# Antibody Fv variants against a Bacillota sporulation protein

The target is a sporulation protein from Bacillota, and the chain shown may be a single domain of it. The binding site lies mostly on beta strands and their adjoining loops, where hydrophobic side chains sit among acidic and basic ones.

Target sequence: MARKLSPAERASEIFELPLESFAGVPKLTVTGRSYAVVEHHKGLSLYTKERIEVEGSRVRLCISGTDLSLAAMDREVLILRGEILSAEFE

Starting antibody Fv: VH: QVQLVQSGAEVKKPGASVKVSCKASGYTFQRRLLHWVRQAPGQGLEWIGYIDPRDGKAYYNQKFKNRVTMTRDTSTSTAYMELSRLRSEDTAVYYCARQLIIIPDSLIQKLIWGQGTTLTVSS VL: DIQMTQSPSSLSASVGDRVTITCKASQSLDKSYSNNINWYQQKPGKAPKLLIYAVDILESGVPSRFSGSGSGTDFTLTISPVQAEDFATYYCQQFTISYLTFGAGTKLELK

The two are predicted to dock like this:
Amino acid sequence: MARKLSPAERASEIFELPLESFAGVPKLTVTGRSYAVVEHHKGLSLYTKERIEVEGSRVRLCISGTDLSLAAMDREVLILRGEILSAEFE
Amino acid sequence: QVQLVQSGAEVKKPGASVKVSCKASGYTFQRRLLHWVRQAPGQGLEWIGYIDPRDGKAYYNQKFKNRVTMTRDTSTSTAYMELSRLRSEDTAVYYCARQLIIIPDSLIQKLIWGQGTTLTVSS
Amino acid sequence: DIQMTQSPSSLSASVGDRVTITCKASQSLDKSYSNNINWYQQKPGKAPKLLIYAVDILESGVPSRFSGSGSGTDFTLTISPVQAEDFATYYCQQFTISYLTFGAGTKLELK
């Protein structure tokens, strides 16, 4: 009857984005500053309410905001919630 | 090898201040949170707060908020905790601890501890 | 805030015994991506030593006689069989994002 979407497919449905893959490079998708989807991650290196750092192969994605938290995480996708104020690739 | 090396023992009188240092090596100092935890004689572990070494912002346990200041010097990879208006109840061992997140497909968090700094507050 | 209630506060055991120490969280810690209960051993004059992390993962170099288990609000550390070097104080510890919460500790004493 019902097929379950993968985390990436569910994030694409929620954020209305094409499913594209850029191996080894984190992909950040932000909707209305309240939700973010990070694909192609290598995990977190820092996790606070004000800053979340996501590892990539040779680049790190640094997200700053307020009341940040994980909504979901698996091997391929992170979903963040809170007020996102900035994002930097380092 | 990750190491946190803390400053030596301190003896202080009530009303004074103390500043404990924690020198980090073996990792990128700016990329990991650093916590301070204390333990009074015969008592349990008590979290004081953490500092984000990248921007120097600190978050304190409310119990200590008006008396503690956490700072860091990124050029020396050293964190500092200053506690003011000392009381005899502040007698404790003070530890710094570095936070690590380990596994890319789940959120697993560990602490790496310094050796501790003994503070004695007595008249 | 999540509080960790650790029991018993102390217990006596002989070498060879099986002992169990518990921590109870004030609210459920079940999350599909994170179970962050850590267990430490502490001997006098020493920093806490990590034994178990993520509920049931044994830290490198820690003997397999130490094990962790639990879910929801109830978590345990088991030592079986107890050895002479295991008489120490044991703490559970939890993360709420990056806020730390410790249990009050359990002193394991030689009977």

Every structure and every effect on binding described here is computed, not measured. Binder residues carry the prefix H: for the heavy chain or L: for the light chain, while target residues have no prefix. Numbering is sequential along each chain. Each round modifies the running best, which at first is the starting design.

## Round 1: H:Arg31 to Asp and H:Arg32 to Tyr

By the model's reckoning, the variant with H:Arg31 to Asp and H:Arg32 to Tyr is a weaker binder than the running best. In the starting CDR-H1, H:Arg31 forms a salt bridge with Glu55 and lies against Arg60 despite their like charges, while H:Arg32 grazes Ser45. The variant cannot be placed reliably, so its contacts are unknown. Aspartate may repel Glu55, but this round cannot separate the two changes. Neither is kept.

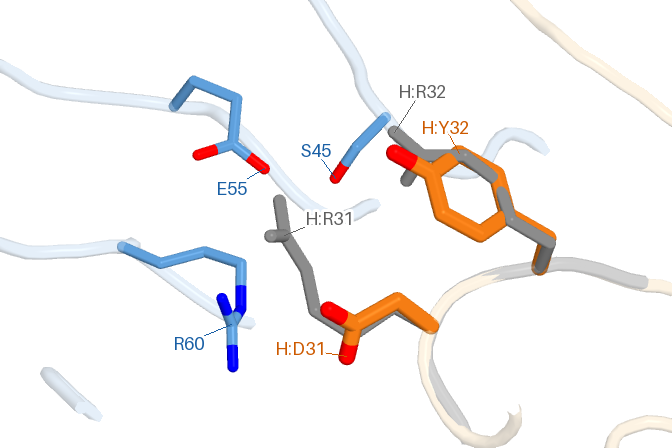
H:Arg31 to Asp and H:Arg32 to Tyr, laid onto the earlier pose, with old side chains in gray, new ones in orange and target Ser45, Glu55 and Arg60 in blue. Here and below, any dashes link polar atoms that lie close in one sampled model; the description keeps to bonds found in a majority of the models.

## Round 2: L:Tyr33 to Phe and L:Ile97 to Tyr

What L:Tyr33 to Phe and L:Ile97 to Tyr do, basically, is leave predicted binding as it was. In CDR-L1, phenylalanine still covers Leu70, Ala72 and Met73 and adds Ala71, suggesting that the hydroxyl is dispensable. In CDR-L3, the new tyrosine retains Tyr47 and Lys49 but trades Thr48 for Ser69. The heavy chain gains salt bridges to Glu16 and loses some packing. The starting design stays.

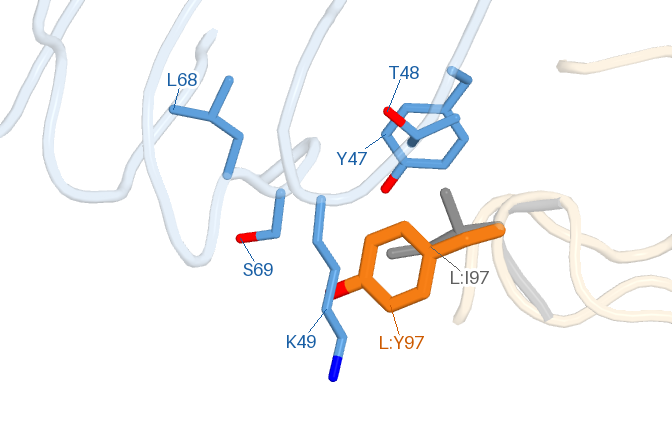
L:Ile97 to Tyr near target Tyr47, Thr48, Lys49 and Ser69, with the old binder laid onto the new pose.

## Round 3: H:Ser106 to Arg and L:Thr96 to His

For the binder in complex with the target, H:Ser106 to Arg together with L:Thr96 to His is predicted to enhance affinity. Their own contacts do not explain this: the CDR-H3 residue only brushes Met73 before and after, and the CDR-L3 residue has no lasting target contact in either form. Elsewhere, L:Tyr99 settles against Lys49 and H:Pro104 leaves Lys42, so the benefit may be indirect. Both changes are carried forward.

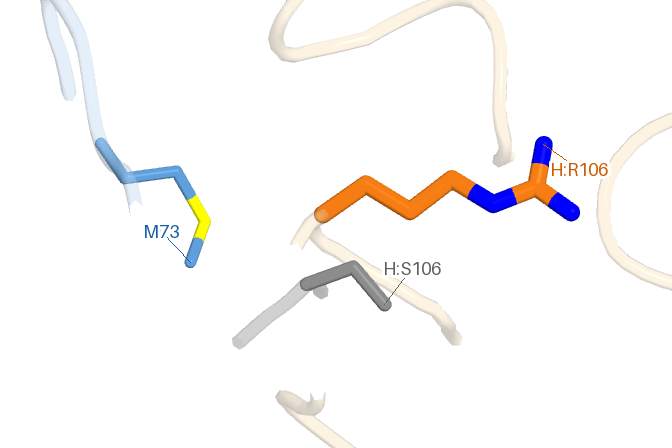
H:Ser106 to Arg beside target Met73.

## Round 4: H:Tyr50 to Arg

The H:Tyr50 to Arg variant is expected to bind the target worse. The CDR-H2 tyrosine rests on Thr48, whereas arginine only skims Thr48 and Glu50 and forms no salt bridge. L:Ser98 also loses its hydrogen bond to the Tyr47 backbone, and L:Tyr99 comes away from Lys49. The ring may help seat the neighbouring light chain along this stretch. The change is dropped.

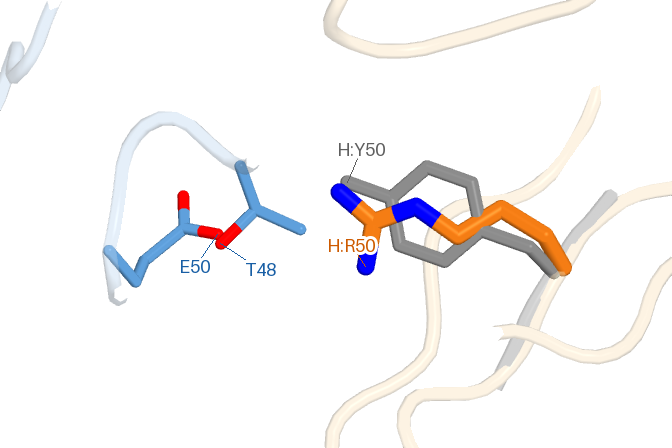
H:Tyr50 to Arg near target Thr48 and Glu50, with the old binder laid onto the new pose.

## Round 5: L:Tyr99 to Pro

The modelled grip of the L:Tyr99 to Pro variant on the target loosens sharply. This CDR-L3 tyrosine lies against Lys49, and with proline no dependable arrangement of the complex emerges. Proline removes the aromatic ring and restricts the backbone, either of which could unsettle the loop. Tyrosine stays.

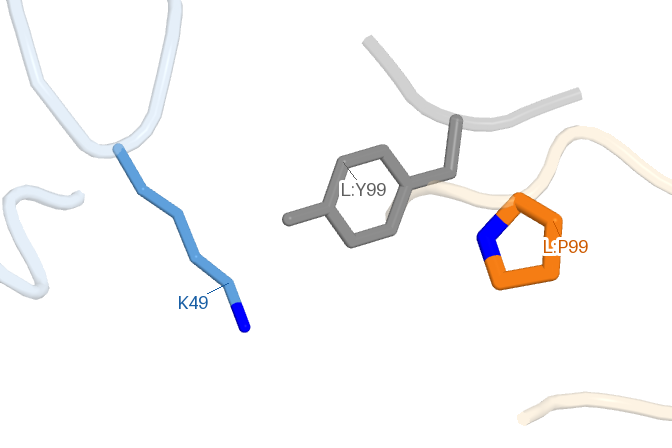
L:Tyr99 to Pro beside target Lys49, laid onto the earlier pose.

## Round 6: H:Arg32 to Asn

By the model's reckoning, the H:Arg32 to Asn variant is about as good a binder as the running best. Arginine leans on Ser45, which the shorter asparagine hardly reaches. Other contacts shift both ways: H:Tyr50 gains a hydrogen bond to Glu50, and CDR-H3 picks up packing at Gly43 and Ser45 while giving it up at Leu70 and Arg75. These shifts may offset each other. The change is not kept.

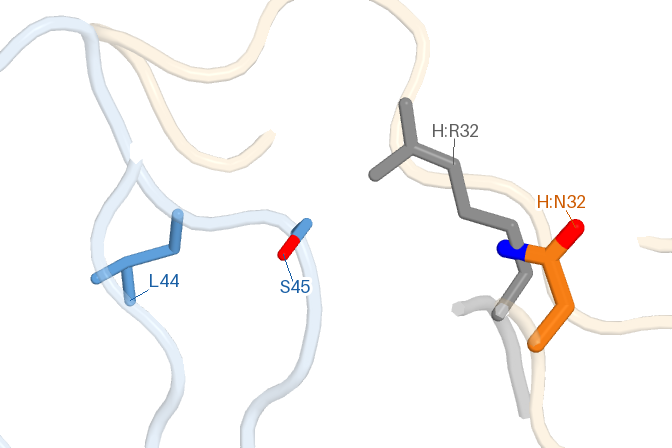
H:Arg32 to Asn near target Leu44 and Ser45.

## Round 7: H:Gln109 to Leu

What H:Gln109 to Leu does, basically, is leave computed binding unchanged. This CDR-H3 glutamine makes only glancing contact with Tyr47, and leucine has no consistent target partner. H:Asp52 gains contact with Leu46, to no evident benefit. The changed position seems peripheral, and glutamine stays.

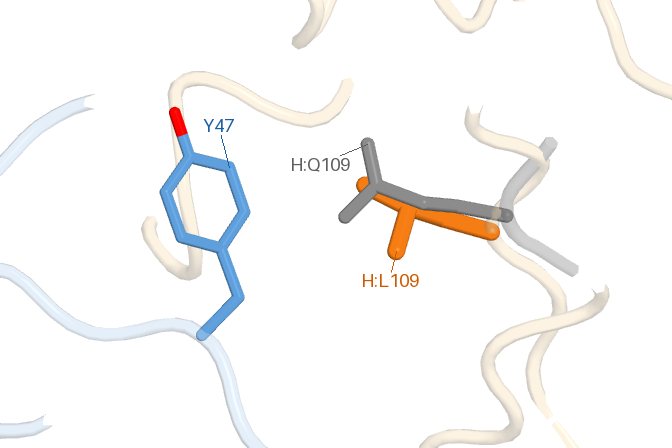
H:Gln109 to Leu near target Tyr47.

## Round 8: H:Arg31 to Lys

In the modelled complex, H:Arg31 to Lys is an affinity-reducing change. Lysine remains against the like-charged Arg60 but loses the salt bridge to Glu55. Positive charge alone therefore appears insufficient, and arginine's longer reach and broad guanidinium group probably suit the nearby acid better. Arginine stays.

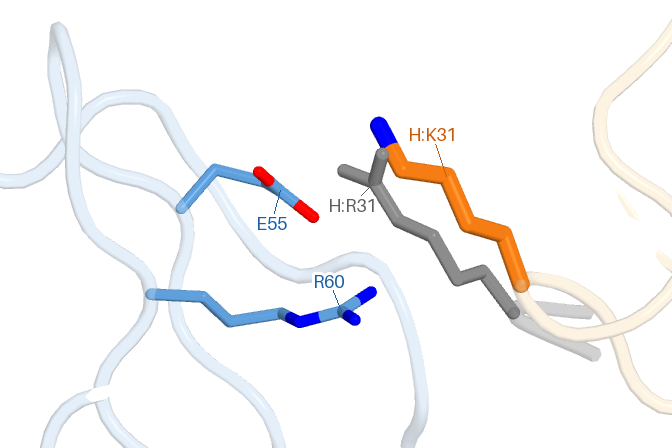
H:Arg31 to Lys near target Glu55 and Arg60.

## Round 9: H:Arg32 to Tyr and H:Leu33 to Tyr

The variant with H:Arg32 to Tyr and H:Leu33 to Tyr is predicted to bind the target far worse. In the running best, H:Arg32 meets Ser45 and H:Leu33 fits against Leu46 and Thr48. The variant has no trustworthy pose from which to read contacts. A tyrosine may be too bulky for the leucine's place, although neither change is isolated here. Both are dropped.

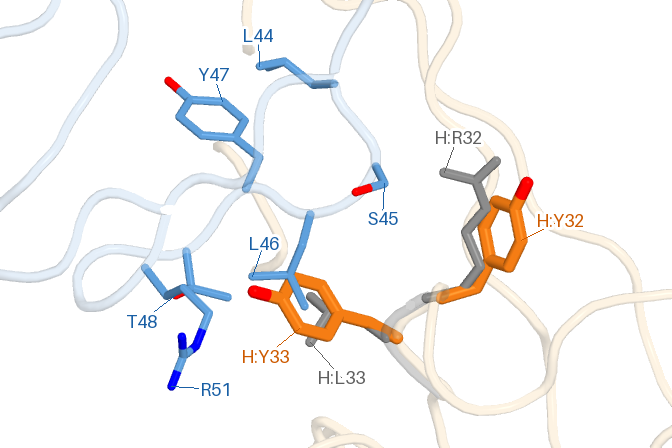
H:Arg32 to Tyr and H:Leu33 to Tyr near target Ser45, Leu46 and Thr48, laid onto the earlier pose.

## Round 10: H:Asp52 to Tyr

The predicted grip of the H:Asp52 to Tyr variant on the target tightens. The CDR-H2 aspartate forms a salt bridge with Arg51. Tyrosine gives that up, lies against Leu46 and Glu53, and hydrogen bonds to Glu53. Covering nonpolar surface while retaining a polar bond is plausibly worth more here than an ion pair that must compete with water. The change joins the running best.

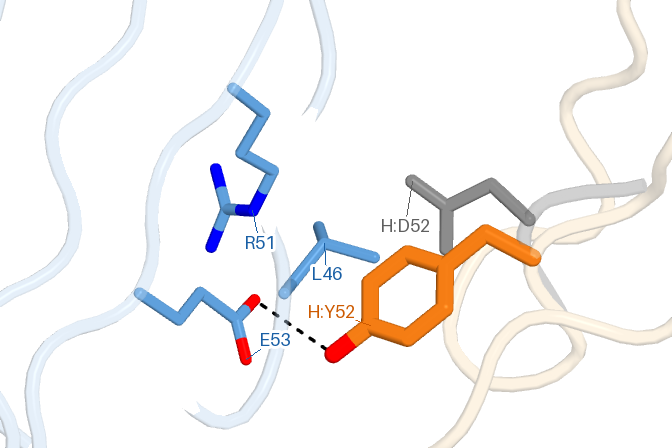
H:Asp52 to Tyr among target Leu46, Arg51 and Glu53.

## Round 11: L:Ile97 to Tyr and L:Tyr99 to Pro

By the model's reckoning, the variant with L:Ile97 to Tyr and L:Tyr99 to Pro is a much weaker binder than the running best. Beforehand, L:Ile97 spans Tyr47, Thr48 and Lys49, with L:Tyr99 also on Lys49. Afterwards, the binder's placement is uncertain. Proline is the likelier cause, since it is damaging alone in round 5, while L:Tyr97 is tolerated within the pair in round 2. Neither change is kept.

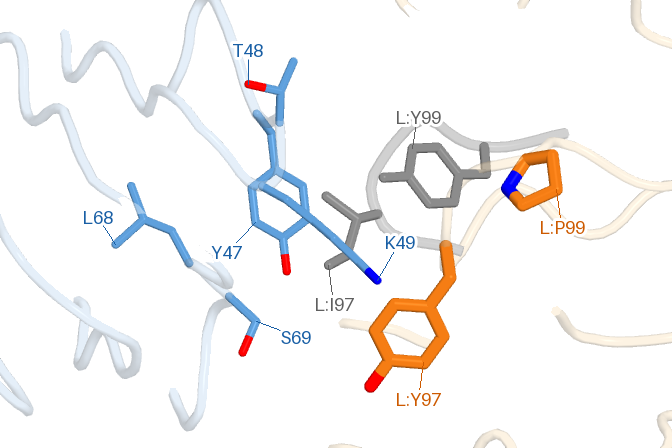
L:Ile97 to Tyr and L:Tyr99 to Pro near target Tyr47, Thr48 and Lys49, laid onto the earlier pose.

## Round 12: H:Tyr52 to Lys and L:Ile97 to Leu

What H:Tyr52 to Lys and L:Ile97 to Leu do is greatly reduce predicted binding. In the running best, H:Tyr52 engages Leu46 and Glu53, and L:Ile97 runs along Tyr47 to Lys49. The variant yields no reliable complex. Lysine removes the ring and may bring positive charge near Arg51, a more drastic step than swapping isoleucine for its isomer, but this pair alone cannot assign the loss. Both changes are dropped.

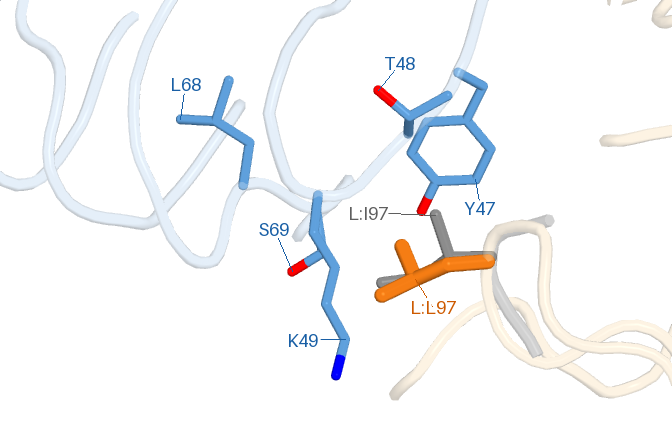
L:Ile97 to Leu near target Tyr47, Thr48 and Lys49.

## Round 13: H:Arg54 to Lys

For the binder in complex with the target, H:Arg54 to Lys is computed to be an affinity-neutral change. Either CDR-H2 side chain forms salt bridges with Glu53 and Glu90 while sitting near the like-charged Arg51. In contrast to round 8, lysine preserves the pairing, which probably explains the tolerance. The running best retains arginine.

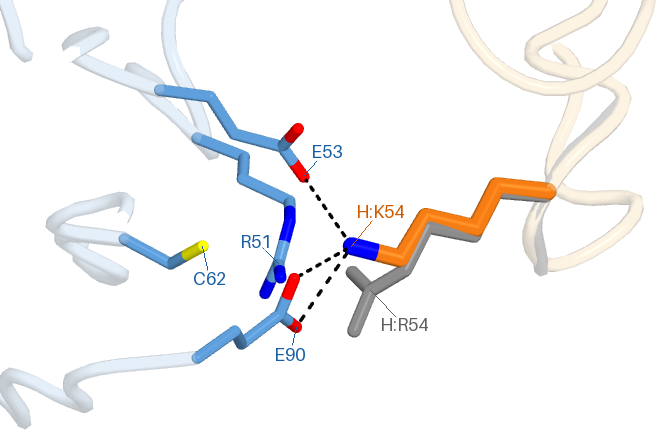
H:Arg54 to Lys near target Arg51, Glu53 and Glu90.

## Round 14: H:Pro104 to Glu

The H:Pro104 to Glu variant is expected to bind the target better. The CDR-H3 proline scarcely meets Arg75, whereas glutamate forms a backbone-to-backbone hydrogen bond with it, although H:Ile103 loses contact with Gly43. No salt bridge appears. The gain may therefore owe more to removing proline, which lacks an amide hydrogen and stiffens the loop, than to adding charge. The change is carried forward.

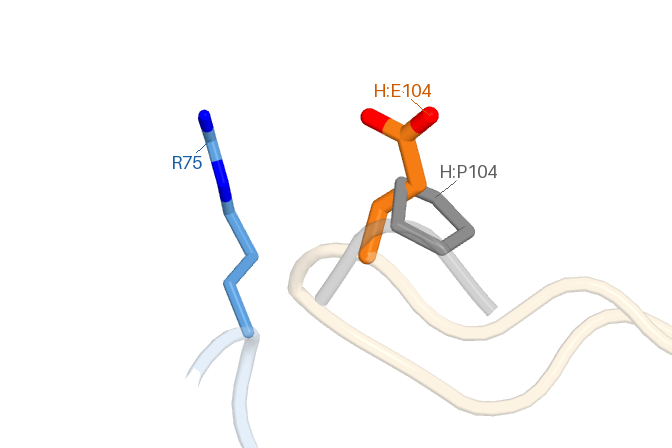
H:Pro104 to Glu beside target Arg75.

## Round 15: H:Arg32 to Tyr and L:Tyr99 to Pro

With H:Arg32 to Tyr and L:Tyr99 to Pro, the modelled grip on the target loosens greatly. H:Tyr32 maintains the contact with Ser45, but L:Pro99 loses Lys49 and finds no stable replacement. L:Ile97 also leaves Tyr47, and H:Tyr50 leaves Thr48. This suggests that the proline disturbs the surrounding interface, consistent with rounds 5 and 11. The running best stands.

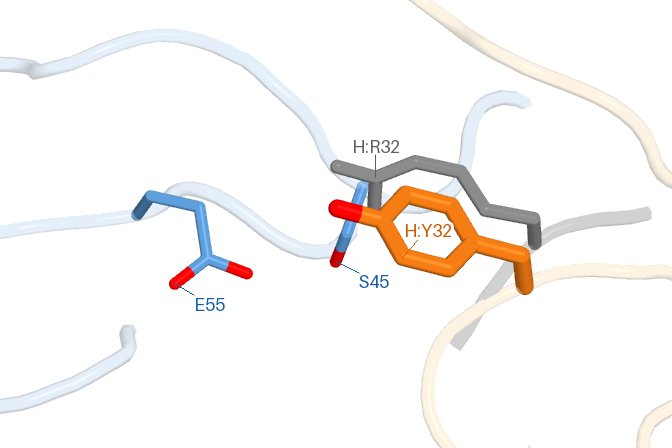
H:Arg32 to Tyr near target Ser45 and Glu55.

## Round 16: H:Ile101 to Thr

By the model's reckoning, the H:Ile101 to Thr variant is a weaker binder than the running best. The CDR-H3 isoleucine makes hydrophobic contact with Leu44, which the smaller, more polar threonine only grazes. H:Arg32 switches from packing against Ser45 to a hydrogen bond with its backbone, apparently without making up the loss. Isoleucine stays.

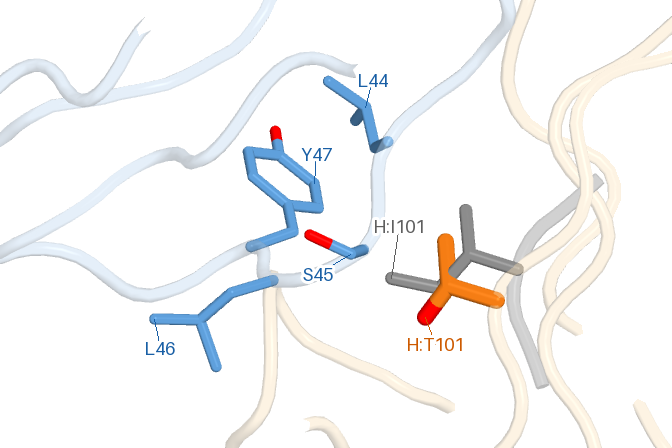
H:Ile101 to Thr near target Leu44, Ser45, Leu46 and Tyr47.

## Round 17: L:Ile97 to Leu

What L:Ile97 to Leu does, basically, is leave predicted binding as it was. Leucine preserves the contacts with Tyr47, Thr48 and Lys49 and adds Ser69, while H:Tyr50 slips off Thr48. The position seems to accept different hydrophobic shapes, which points to H:Tyr52 to Lys as the main problem in round 12. The change is not kept.

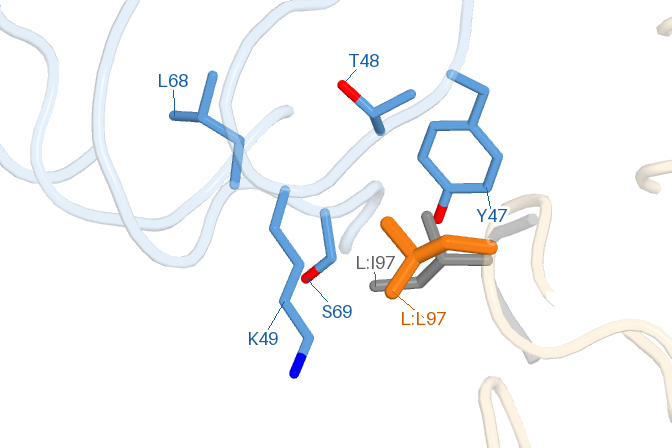
L:Ile97 to Leu near target Tyr47, Thr48, Lys49 and Ser69.

## Round 18: H:Arg32 to Tyr

In the modelled complex, H:Arg32 to Tyr is an affinity-neutral change. Both side chains rest on Ser45. Around them, H:Arg31 exchanges a salt bridge with Glu53 for one with Glu55, and H:Ile101 loses its packing with Leu44. Although the backgrounds are not all identical, this suggests that the losses in rounds 1, 9 and 15 come mainly from the accompanying changes. Arginine stays.

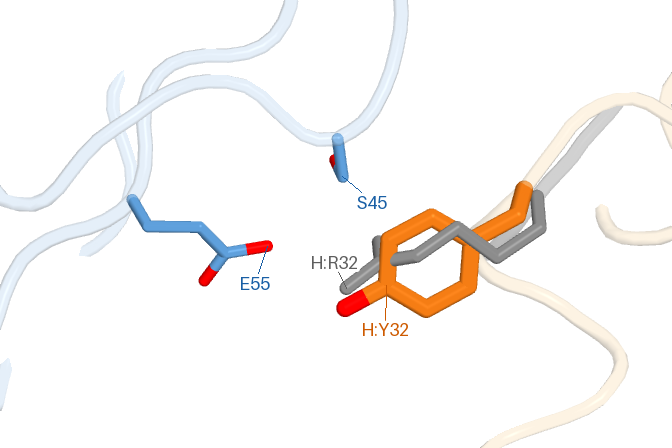
H:Arg32 to Tyr beside target Ser45 and Glu55.

## The best design

The overall best is the variant from round 14, which is predicted to bind far better than the start and has a confidently modelled interface. It carries H:Asp52 to Tyr, H:Pro104 to Glu, H:Ser106 to Arg and L:Thr96 to His.

Final sequence: VH: QVQLVQSGAEVKKPGASVKVSCKASGYTFQRRLLHWVRQAPGQGLEWIGYIYPRDGKAYYNQKFKNRVTMTRDTSTSTAYMELSRLRSEDTAVYYCARQLIIIEDRLIQKLIWGQGTTLTVSS VL: DIQMTQSPSSLSASVGDRVTITCKASQSLDKSYSNNINWYQQKPGKAPKLLIYAVDILESGVPSRFSGSGSGTDFTLTISPVQAEDFATYYCQQFHISYLTFGAGTKLELK

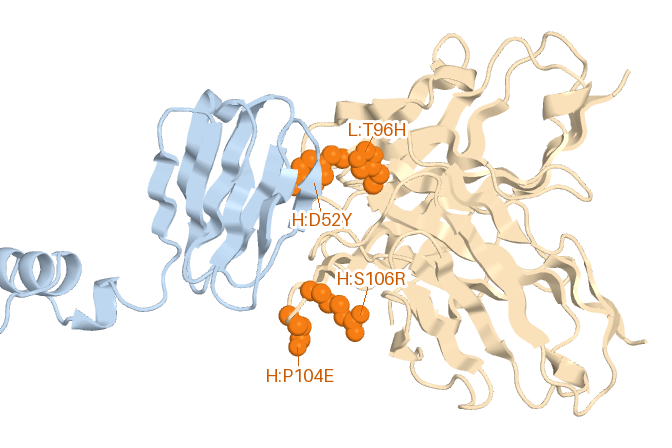
The whole final complex, with the target in pale blue, the binder in pale orange and side chains that differ from the start as orange spheres.

## What this target wants from a binder

The predictions favor hydrophobic and aromatic cover along the stretch from Leu44 to Lys49. H:Ile101 meets Leu44, H:Leu33 and H:Tyr52 meet Leu46, H:Tyr50 meets Thr48, and L:Tyr99 meets Lys49. H:Tyr52 also hydrogen bonds to Glu53. L:Ile97 spans Tyr47 to Lys49, where leucine serves about equally, and L:Ser98 bonds to the Tyr47 backbone. L:Tyr33, H:Ile103 and H:Leu107 cover the patch around Met73, although no round isolates their contributions.

Near Glu53, Glu55 and Glu90, the predictions favor basic side chains that reach an acid. H:Arg31, paired with Glu53 and Glu90 in the final complex, does better than lysine, while H:Arg54 can be either. Beside Arg75, they favor a backbone free to hydrogen bond, as at H:Glu104. H:Arg106 and L:His96 are favored as a pair, for reasons their contacts leave unclear, and H:Arg32 and H:Gln109 tolerate the replacements tried alone.

The clearest change to avoid is proline in place of L:Tyr99. The predictions also disfavor arginine for H:Tyr50 and threonine for H:Ile101. On the less direct evidence of paired changes, they argue against aspartate for H:Arg31, tyrosine for H:Leu33 and lysine for H:Tyr52.